# Design review: a minibinder against universal stress protein UspA

The starting design was a helical minibinder of 82 residues that laid its third and fourth helices, and the loop between them, against universal stress protein UspA from Enterobacteriaceae. All structures and effects on binding were computed predictions, not measurements.

Target sequence: MNRILVAYDGSDPAKEAMSFASELARHYNSELYVIAVCQLPEFGGEVEMQDFVSRTQSYFNQMMRNLKKQYPELKKETKFHVAMGHPAEQILRYADTHSIDHIVVGHRGKTLFSRWLLGSVARQVVDHALCPVTVVRK

Starting design: SSELVERVIDAYFEENPEIKERFSEEEIAFLRDELRHNLSLVLNILLNGGGPPLSEEELEYYLKAFIRVAGRDVLRFIIEYR

Folding the sequences together gives this model.
């Protein structure tokens, strides 16, 4: 177990998933990767979209820096990433791109814009992942 | 600020009066709470995400664009959850 990816959305299950992944990474001396996915709603204006995407990226990068402060026990090389798009798709794509060999997700999650969407993200990740997946409940 | 968010939400309900006819008071309260959450996040991103400061007119433009999509998505969720 060399490269662990954990999905974070700010929910209580995601905080538990983060703690679990951090302990695994320490125990196995693994690299830890933290991903947050922002699923933007579709709206008009490609120019407006570019500016909003840029502002959104900057805002959530700051959120991730603040999250890093909440977990001072993490290794300095821990990678934090914000992705834009559908949560399960972005988690799976990131895992493939970075040769992740273990994925950790919360049992229920949400996008960074919605508090109500996400029973299906864990299921979709489990269904399509090419590596072991841990689903952390409560 | 929260005043801008509430003004945009109020306008949304005025522009879509059929919502009060089709949904219960509890469902409307849920919708309003979700819209407030979503628009407050959008406003925070616009104010604190960097780039040139936006005018109140530009902020309102973004919020009005967002609420139409958020409203549709929340209403679809309410119907499916019934």
């Amino acid at each position: 177990m060399n490269r662990i990816l954990v999905a974070y959305d700010g929910s209580d299950p995601a905080k538990e998933a983060m703690s679990f992944a951090s302990e695994l990474a320490r125990h196995y001396n693994s690299e830890l990767y933290v991903i947050a996915v922002c699923q933007l709603p579709e709206f008009g204006g490609e120019v407006e979209m570019q500016d909003f995407v840029s502002r959104t990226q900057s805002y959530f990068n700051q959120m991730m820096r603040n999250l890093k402060k909440q977990y001072p026990e993490l290794k300095k090389e821990t990678k934090f990433h914000v992705a834009m798009g559908h949560p399960a798709e972005q988690i799976l794509r990131y895992a493939d791109t970075h040769s992740i060999d273990h994925i950790v997700v919360g049992h229920r999650g949400k996008t960074l814009f919605s508090r109500w969407l996400l029973g299906s993200v864990a299921r979709q990740v489990v269904d399509h992942a090419l590596c072991p997946v841990t689903v952390v409940r409560k | 600020s929260s005043e801008l968010v509430e003004r945009v939400i109020d306008a949304y309900f005025e522009e879509n009066p059929e919502i009060k006819e089709r949904f219960s008071e509890e469902e409307i309260a849920f919708l309003r709470d979700e819209l407030r959450h979503n628009l407050s996040l959008v406003l925070n991103i616009l104010l604190n995400g960097g780039g040139p400061p936006l005018s109140e007119e530009e902020l309102e433009y973004y919020l009005k664009a967002f609420i139409r999509v958020a409203g549709r998505d929340v209403l679809r969720f309410i119907i499916e959850y019934r």

On the binder's third helix, Ile45 sat among target Phe52, Arg55, Thr56 and Tyr59, while binder Asp33 and Glu34 formed salt bridges with target Arg115. The backbone of the connecting loop hydrogen-bonded to target Arg55 and Ser58. On the fourth helix, binder Phe66 and Val69 covered target Pro41 and Phe43.

Each step made substitutions in the template, meaning the best binder design up to that point.

## 1. Glycine 49

Changing glycine 49 to aspartate was predicted to weaken binding, and the template was kept. This loop residue traded a backbone hydrogen bond to target Ser58 for packing and a salt bridge with target Arg55. Binder Asn44 gained a hydrogen bond to target Tyr59, but some packing against target Tyr59 and Phe52 disappeared. The new polar contacts apparently did not repay those losses.

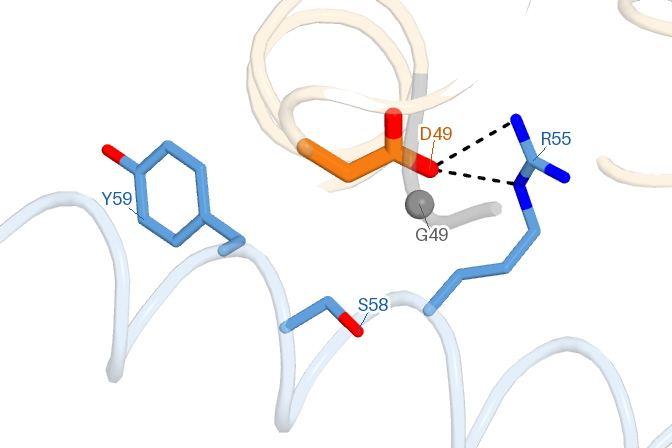
Glycine 49 to aspartate, with the old residue in gray, the new in orange, and target Arg55, Ser58 and Tyr59 in blue. Throughout, dashed lines are the polar contacts of just the one model drawn; some don't hold up in repeat predictions, and the text doesn't count them.

## 2. Isoleucine 45, tyrosine 61 and valine 69

With isoleucine 45 to threonine, tyrosine 61 to glutamate and valine 69 to isoleucine, computed binding went down sharply, and none was kept. The variant could not be placed reliably, so only the old contacts offered clues. Threonine would bring less nonpolar surface to target Phe52 and Tyr59, and binder Glu61 might repel target Glu48, against which the tyrosine had rested.

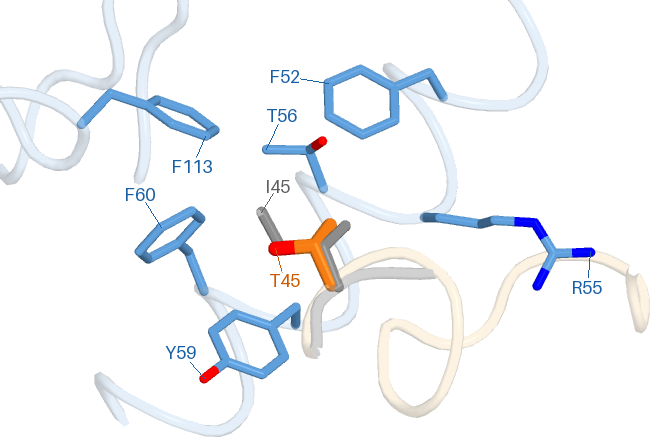
Isoleucine 45 to threonine, overlaid on the template's pose, with target Phe52, Arg55, Thr56 and Tyr59.

## 3. Histidine 37, isoleucine 45 and proline 52

Histidine 37 to tyrosine, isoleucine 45 to arginine and proline 52 to tryptophan were together predicted to impair binding severely and were dropped. Again no dependable pose emerged. Binder Arg45 would put a positive charge into a largely nonpolar site beside target Arg55. However, binder His37 had touched target Arg115 and binder Pro52 had hydrogen-bonded to target Arg55, so any of the substitutions could have contributed.

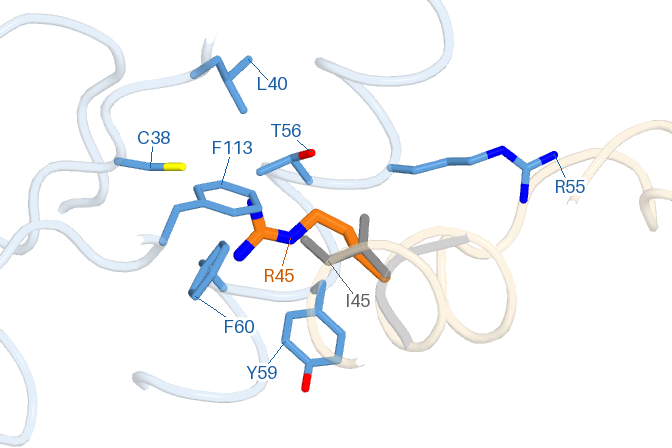
Isoleucine 45 to arginine, overlaid on the template's pose, with target Arg55, Thr56, Tyr59 and Phe60.

## 4. Isoleucine 45, phenylalanine 66 and valine 69

The variant combining isoleucine 45 to tyrosine, phenylalanine 66 to arginine and valine 69 to arginine was expected to be a far weaker binder and was discarded. Its placement was too uncertain to read contacts from. The arginines plausibly suited the nonpolar patch at target Pro41 and Phe43 poorly, and tyrosine may have been too large for the isoleucine's site.

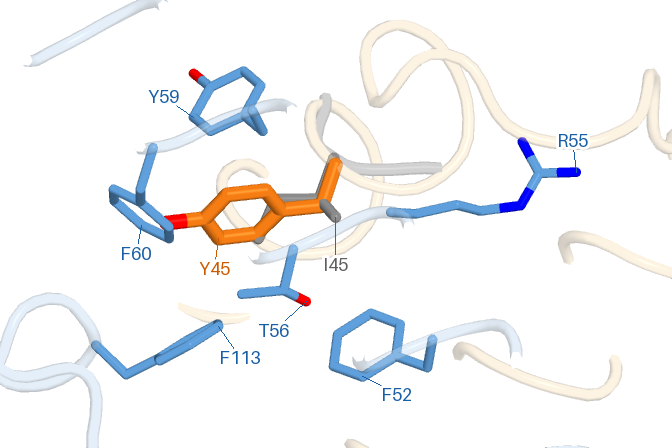
Isoleucine 45 to tyrosine, overlaid on the template's pose, with target Phe52, Arg55, Thr56 and Tyr59.

## 5. Phenylalanine 66

Phenylalanine 66 to leucine left computed binding about the same, so the template stood. The ring had reached target Pro41, Phe43, Phe52 and Phe113, of which leucine retained only Phe43 and Phe52. The salt bridge from binder Asp33 and some packing on target Tyr59 also lapsed. The contacts did not explain why these losses cost so little, but an aromatic ring seemed dispensable here.

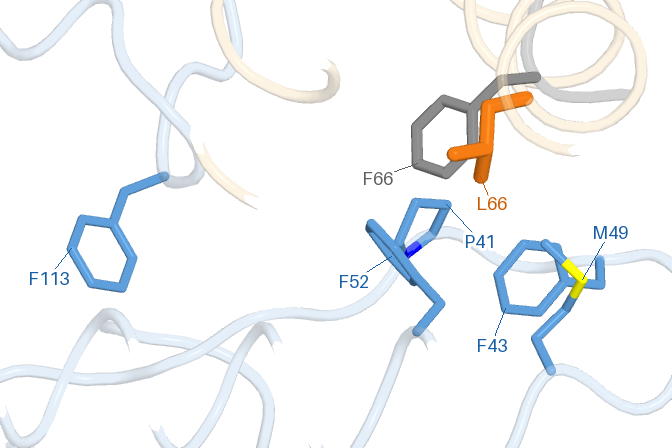
Phenylalanine 66 to leucine, beside target Pro41, Phe43, Phe52 and Phe113.

## 6. Valine 42

Valine 42 to threonine was predicted to strengthen binding greatly, and this variant became the template. On the third helix, valine had touched target Phe52 and Phe113. Threonine, which has a hydroxyl in place of one methyl group, kept only the former contact, and the binder shifted on the target.

Binder Asp33 and Glu34 gave up their salt bridges to target Arg115, with Glu34 now engaging target Arg108 and Ser120. Binder Glu27 met target Trp116, and binder Phe30 settled against target Gly119 and Ser120. Since threonine gained no contact of its own, the benefit probably came from this new seating.

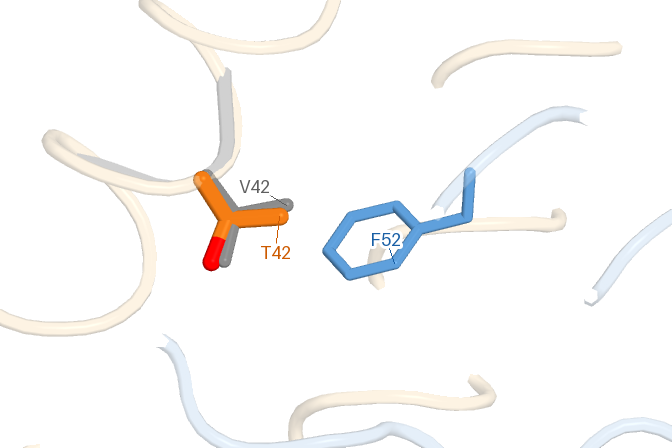
Valine 42 to threonine, with the old binder overlaid on the new pose, beside target Phe52.

## 7. Phenylalanine 77, tyrosine 81 and arginine 82

The combination of phenylalanine 77 to leucine, tyrosine 81 to lysine and arginine 82 to glutamate was computed to be unfavorable and was not adopted. Near the binder's C-terminus, leucine kept the ring's contacts with target Ser120 and Arg123 but lost Trp116 and Gln124. Lysine gave up the tyrosine's packing and its hydrogen bond to target Asp127, and brought a probably repulsive charge near target Arg115 and Arg123. Binder residue 82 had little contact in either form.

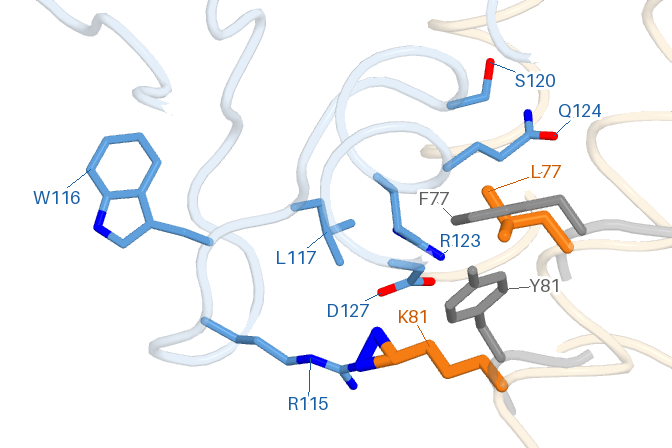
Tyrosine 81 to lysine and phenylalanine 77 to leucine, with target Arg115, Trp116, Arg123, Gln124 and Asp127.

## 8. Glutamate 27, aspartate 33 and isoleucine 78

After glutamate 27 to aspartate, aspartate 33 to threonine and isoleucine 78 to arginine, computed binding went down, leaving the template unchanged. The shorter binder Asp27 only grazed target Trp116, and binder Phe77 lost that ring, although Arg78 still lay against it. Threonine lost the aspartate's faint contact with target Arg108 and Lys110. Looser packing around the tryptophan may have outweighed new contacts with target Phe113 and His128.

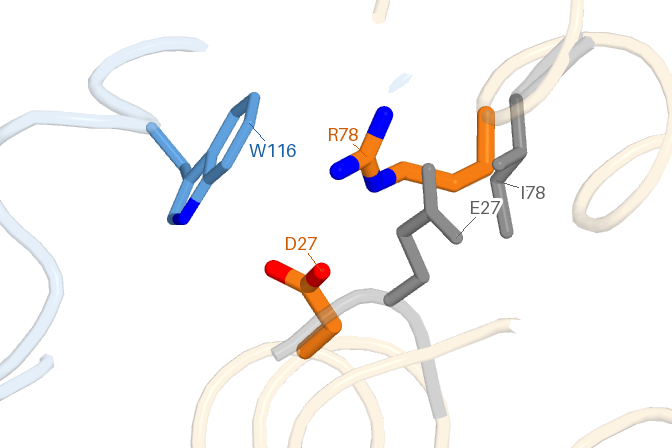
Glutamate 27 to aspartate and isoleucine 78 to arginine, beside target Trp116.

## 9. Glutamate 34, leucine 41 and aspartate 73

Glutamate 34 to phenylalanine, leucine 41 to phenylalanine and aspartate 73 to glutamate were predicted to weaken binding greatly and were rejected. Binder Glu34 had formed a salt bridge with target Arg108 and hydrogen bonds with Ser120. Phenylalanine's side chain could do neither and, in a shifted pose, lay against target Phe113 and Leu117.

Binder residue 41 moved from target Asp9 to Phe60 and Thr111, while binder Glu73 lost the aspartate's hydrogen bond to target Gln39 and contact with His86. Added aromatic packing seemed a poor replacement for these polar anchors.

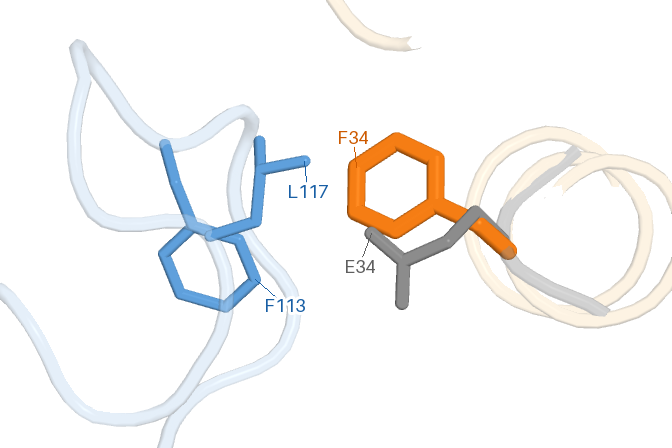
Glutamate 34 to phenylalanine, with the old binder overlaid on the new pose, beside target Phe113 and Leu117.

## 10. Phenylalanine 30, arginine 36 and proline 52

Phenylalanine 30 to isoleucine, arginine 36 to tryptophan and proline 52 to threonine made little difference to computed binding and were not carried forward. Isoleucine lost the ring's packing on target Trp116, Gly119 and Ser120, perhaps offset by new third-helix contacts with target Phe113 and Lys110. Binder residue 36 made no lasting contact either way, and threonine preserved the loop's backbone hydrogen bond to target Arg55.

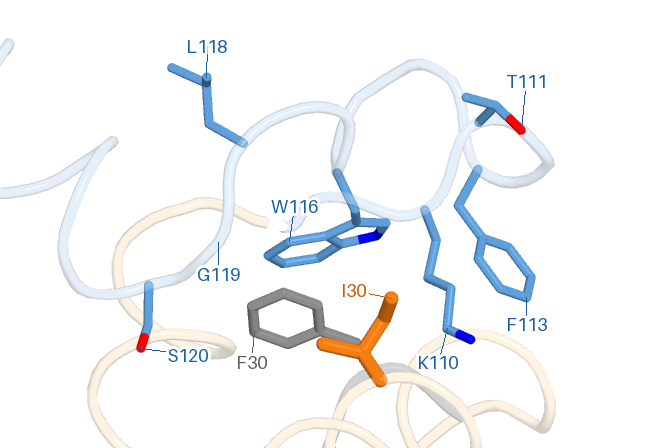
Phenylalanine 30 to isoleucine, with target Lys110, Phe113, Trp116, Gly119 and Ser120.

## 11. Leucine 54

Leucine 54 to isoleucine was computed to be roughly neutral, and the template kept its leucine. Both side chains rested against target Arg55 from the binder's loop, suggesting that this contact tolerated either branching pattern.

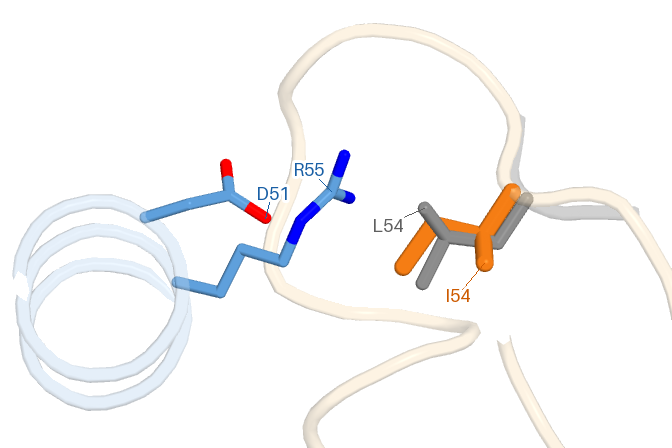
Leucine 54 to isoleucine, beside target Asp51 and Arg55.

## 12. Tyrosine 62, valine 69 and tyrosine 81

Changing tyrosine 62 to leucine, valine 69 to glycine and tyrosine 81 to arginine gave what was expected to be a weaker binder, so the template remained. Leucine still touched target Phe43 but lost Glu48 and the hydrogen bond to Asp51. Glycine, lacking a side chain, gave up nearly all of the valine's packing on target Gln39, Pro41 and Glu42.

Arginine lay against target Trp116 and Arg123 but lost the hydrogen bond to Asp127. Like the lysine in step 7, it brought positive charge near target Arg123, a likely liability that neither step isolated.

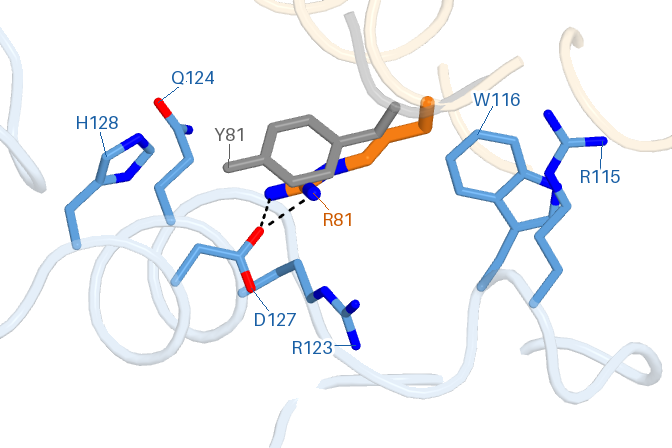
Tyrosine 81 to arginine, with target Trp116, Arg123, Gln124 and Asp127.

## 13. Glutamate 26, leucine 54 and isoleucine 78

Together, glutamate 26 to tyrosine, leucine 54 to valine and isoleucine 78 to serine were computed to be highly unfavorable and were set aside. Tyrosine lay against target Leu112 and Leu117 instead of Trp116, serine lost the isoleucine's contact with that tryptophan, and valine scarcely reached target Arg55. Binder Glu27 and Phe30 also came away from target Trp116, so uncovering this ring was a plausible cause.

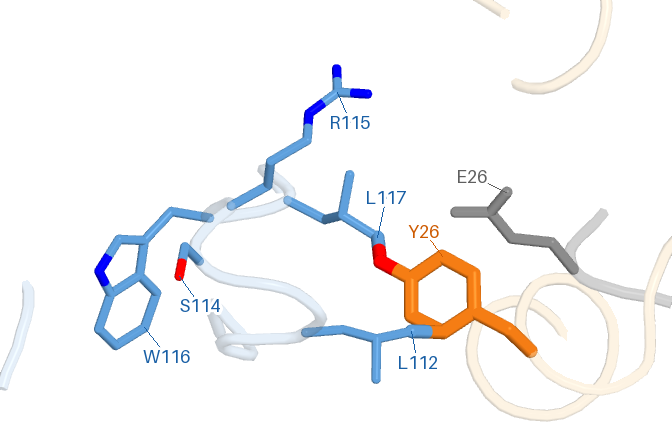
Glutamate 26 to tyrosine, with target Leu112, Trp116 and Leu117.

## 14. Phenylalanine 66

Phenylalanine 66 to glutamine was predicted to improve binding and joined Thr42 in the template. In the pose adopted at step 6, the ring had rested on target Gln39 and Pro41. Glutamine kept the proline contact and hydrogen-bonded to the backbone of target Gln39, suggesting that an amide better matched this partly polar site.

Binder Asn38 also gained a hydrogen bond to target Gln39, and binder Leu41 reached target Phe60. The binder's backbone gained a hydrogen bond to target Arg55 and lost one to Ser58.

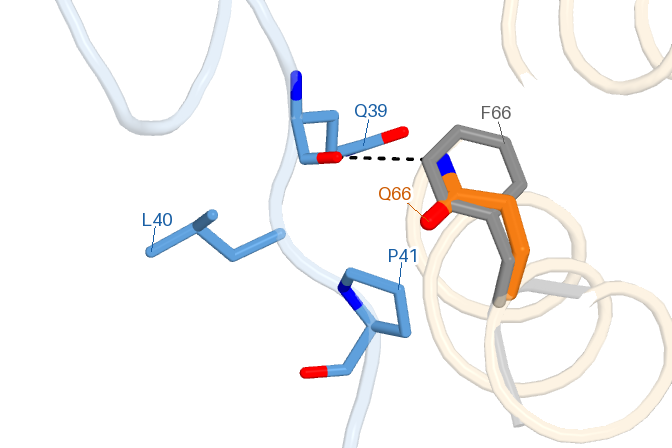
Phenylalanine 66 to glutamine, beside target Gln39, Leu40 and Pro41.

## 15. Asparagine 48

With asparagine 48 to tyrosine, computed binding stayed about level, and the template did not change. At the end of the third helix, both residues leaned on target Tyr59. Neither the larger side chain nor a new contact between binder Tyr62 and target Phe52 appeared to add much.

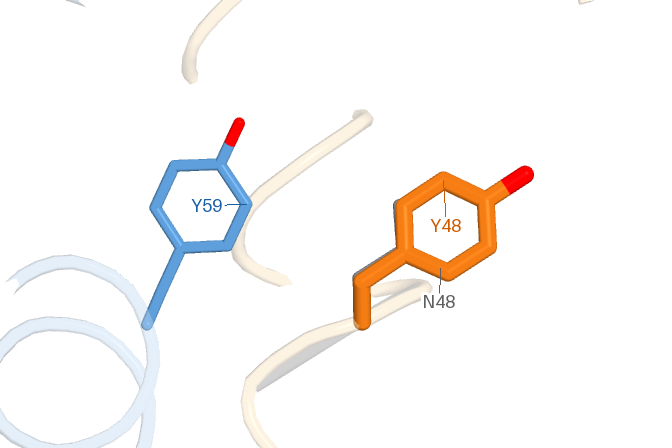
Asparagine 48 to tyrosine, beside target Tyr59.

## 16. Asparagine 48, glycine 50 and alanine 70

With asparagine 48 to tyrosine, glycine 50 to glutamate and alanine 70 to isoleucine, computed binding went up, and all three entered the template. Tyrosine again lay against target Tyr59. Binder residue 50 switched its backbone hydrogen bond from target Arg55 to Ser58 and also packed there. Isoleucine rested on target Gln39, which alanine had hardly reached.

Binder Ile45 exchanged target Phe60 for Cys38, and binder Asn38 lost its hydrogen bond to target Gln39. Because the tyrosine alone had been neutral, the gain probably required at least one of the other substitutions.

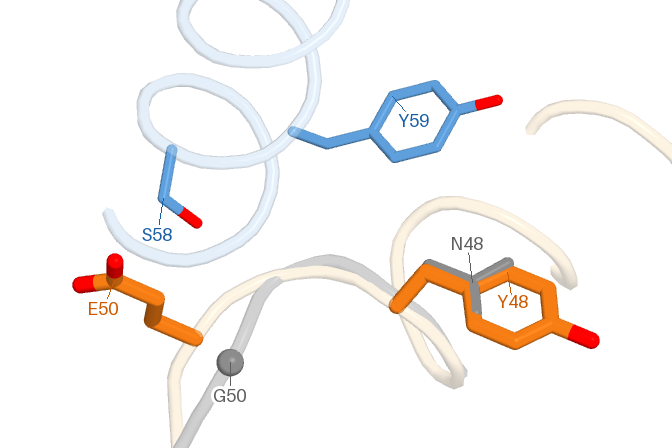
Glycine 50 to glutamate and asparagine 48 to tyrosine, with target Ser58 and Tyr59.

## The final design

The best design came from step 16 and was expected to be a far stronger binder than the start. It carried valine 42 to threonine, asparagine 48 to tyrosine, glycine 50 to glutamate, phenylalanine 66 to glutamine and alanine 70 to isoleucine, and its interface was predicted with confidence.

Final sequence: SSELVERVIDAYFEENPEIKERFSEEEIAFLRDELRHNLSLTLNILLYGEGPPLSEEELEYYLKAQIRVIGRDVLRFIIEYR

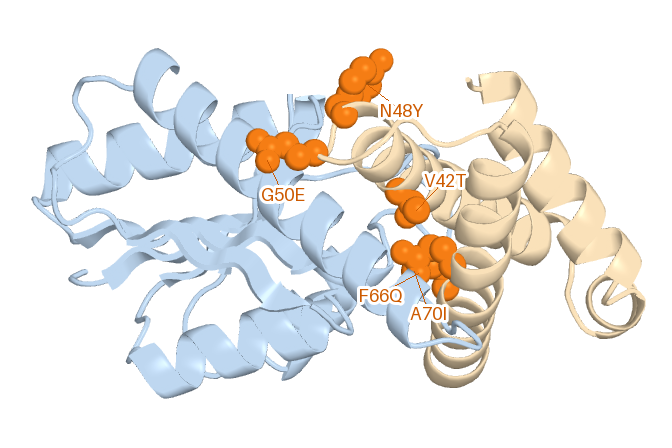
The final complex, with the target in pale blue, the binder in pale orange and the side chains that differ from the start as orange spheres.

## What the predictions favored

The clearest predicted preferences, each shown by a single substitution, were threonine at binder position 42, beside target Phe52, and, in the resulting pose, glutamine at binder position 66, against the backbone of target Gln39. Binder Glu50 and Ile70 were favored as part of a group.

The remaining preferences were inferred mostly from combined substitutions and were less certain. The predictions favored nonpolar side chains at binder Ile45, between target Arg55 and Tyr59, and at binder Val69, over target Pro41. They also favored keeping target Trp116 covered by binder Glu26, Glu27, Phe77 and Ile78. The likely polar anchors were binder Glu34 to target Arg108 and Ser120, binder Asp73 to target Gln39, and binder Tyr62 and Tyr81 to target Asp51 and Asp127, respectively.

On the binder, the predictions argued against aspartate at position 49 and, more tentatively, against polar or bulky replacements for Ile45, an aromatic ring in place of Glu34, very small residues at 69 or 78, and positive charge at 81, close to target Arg123.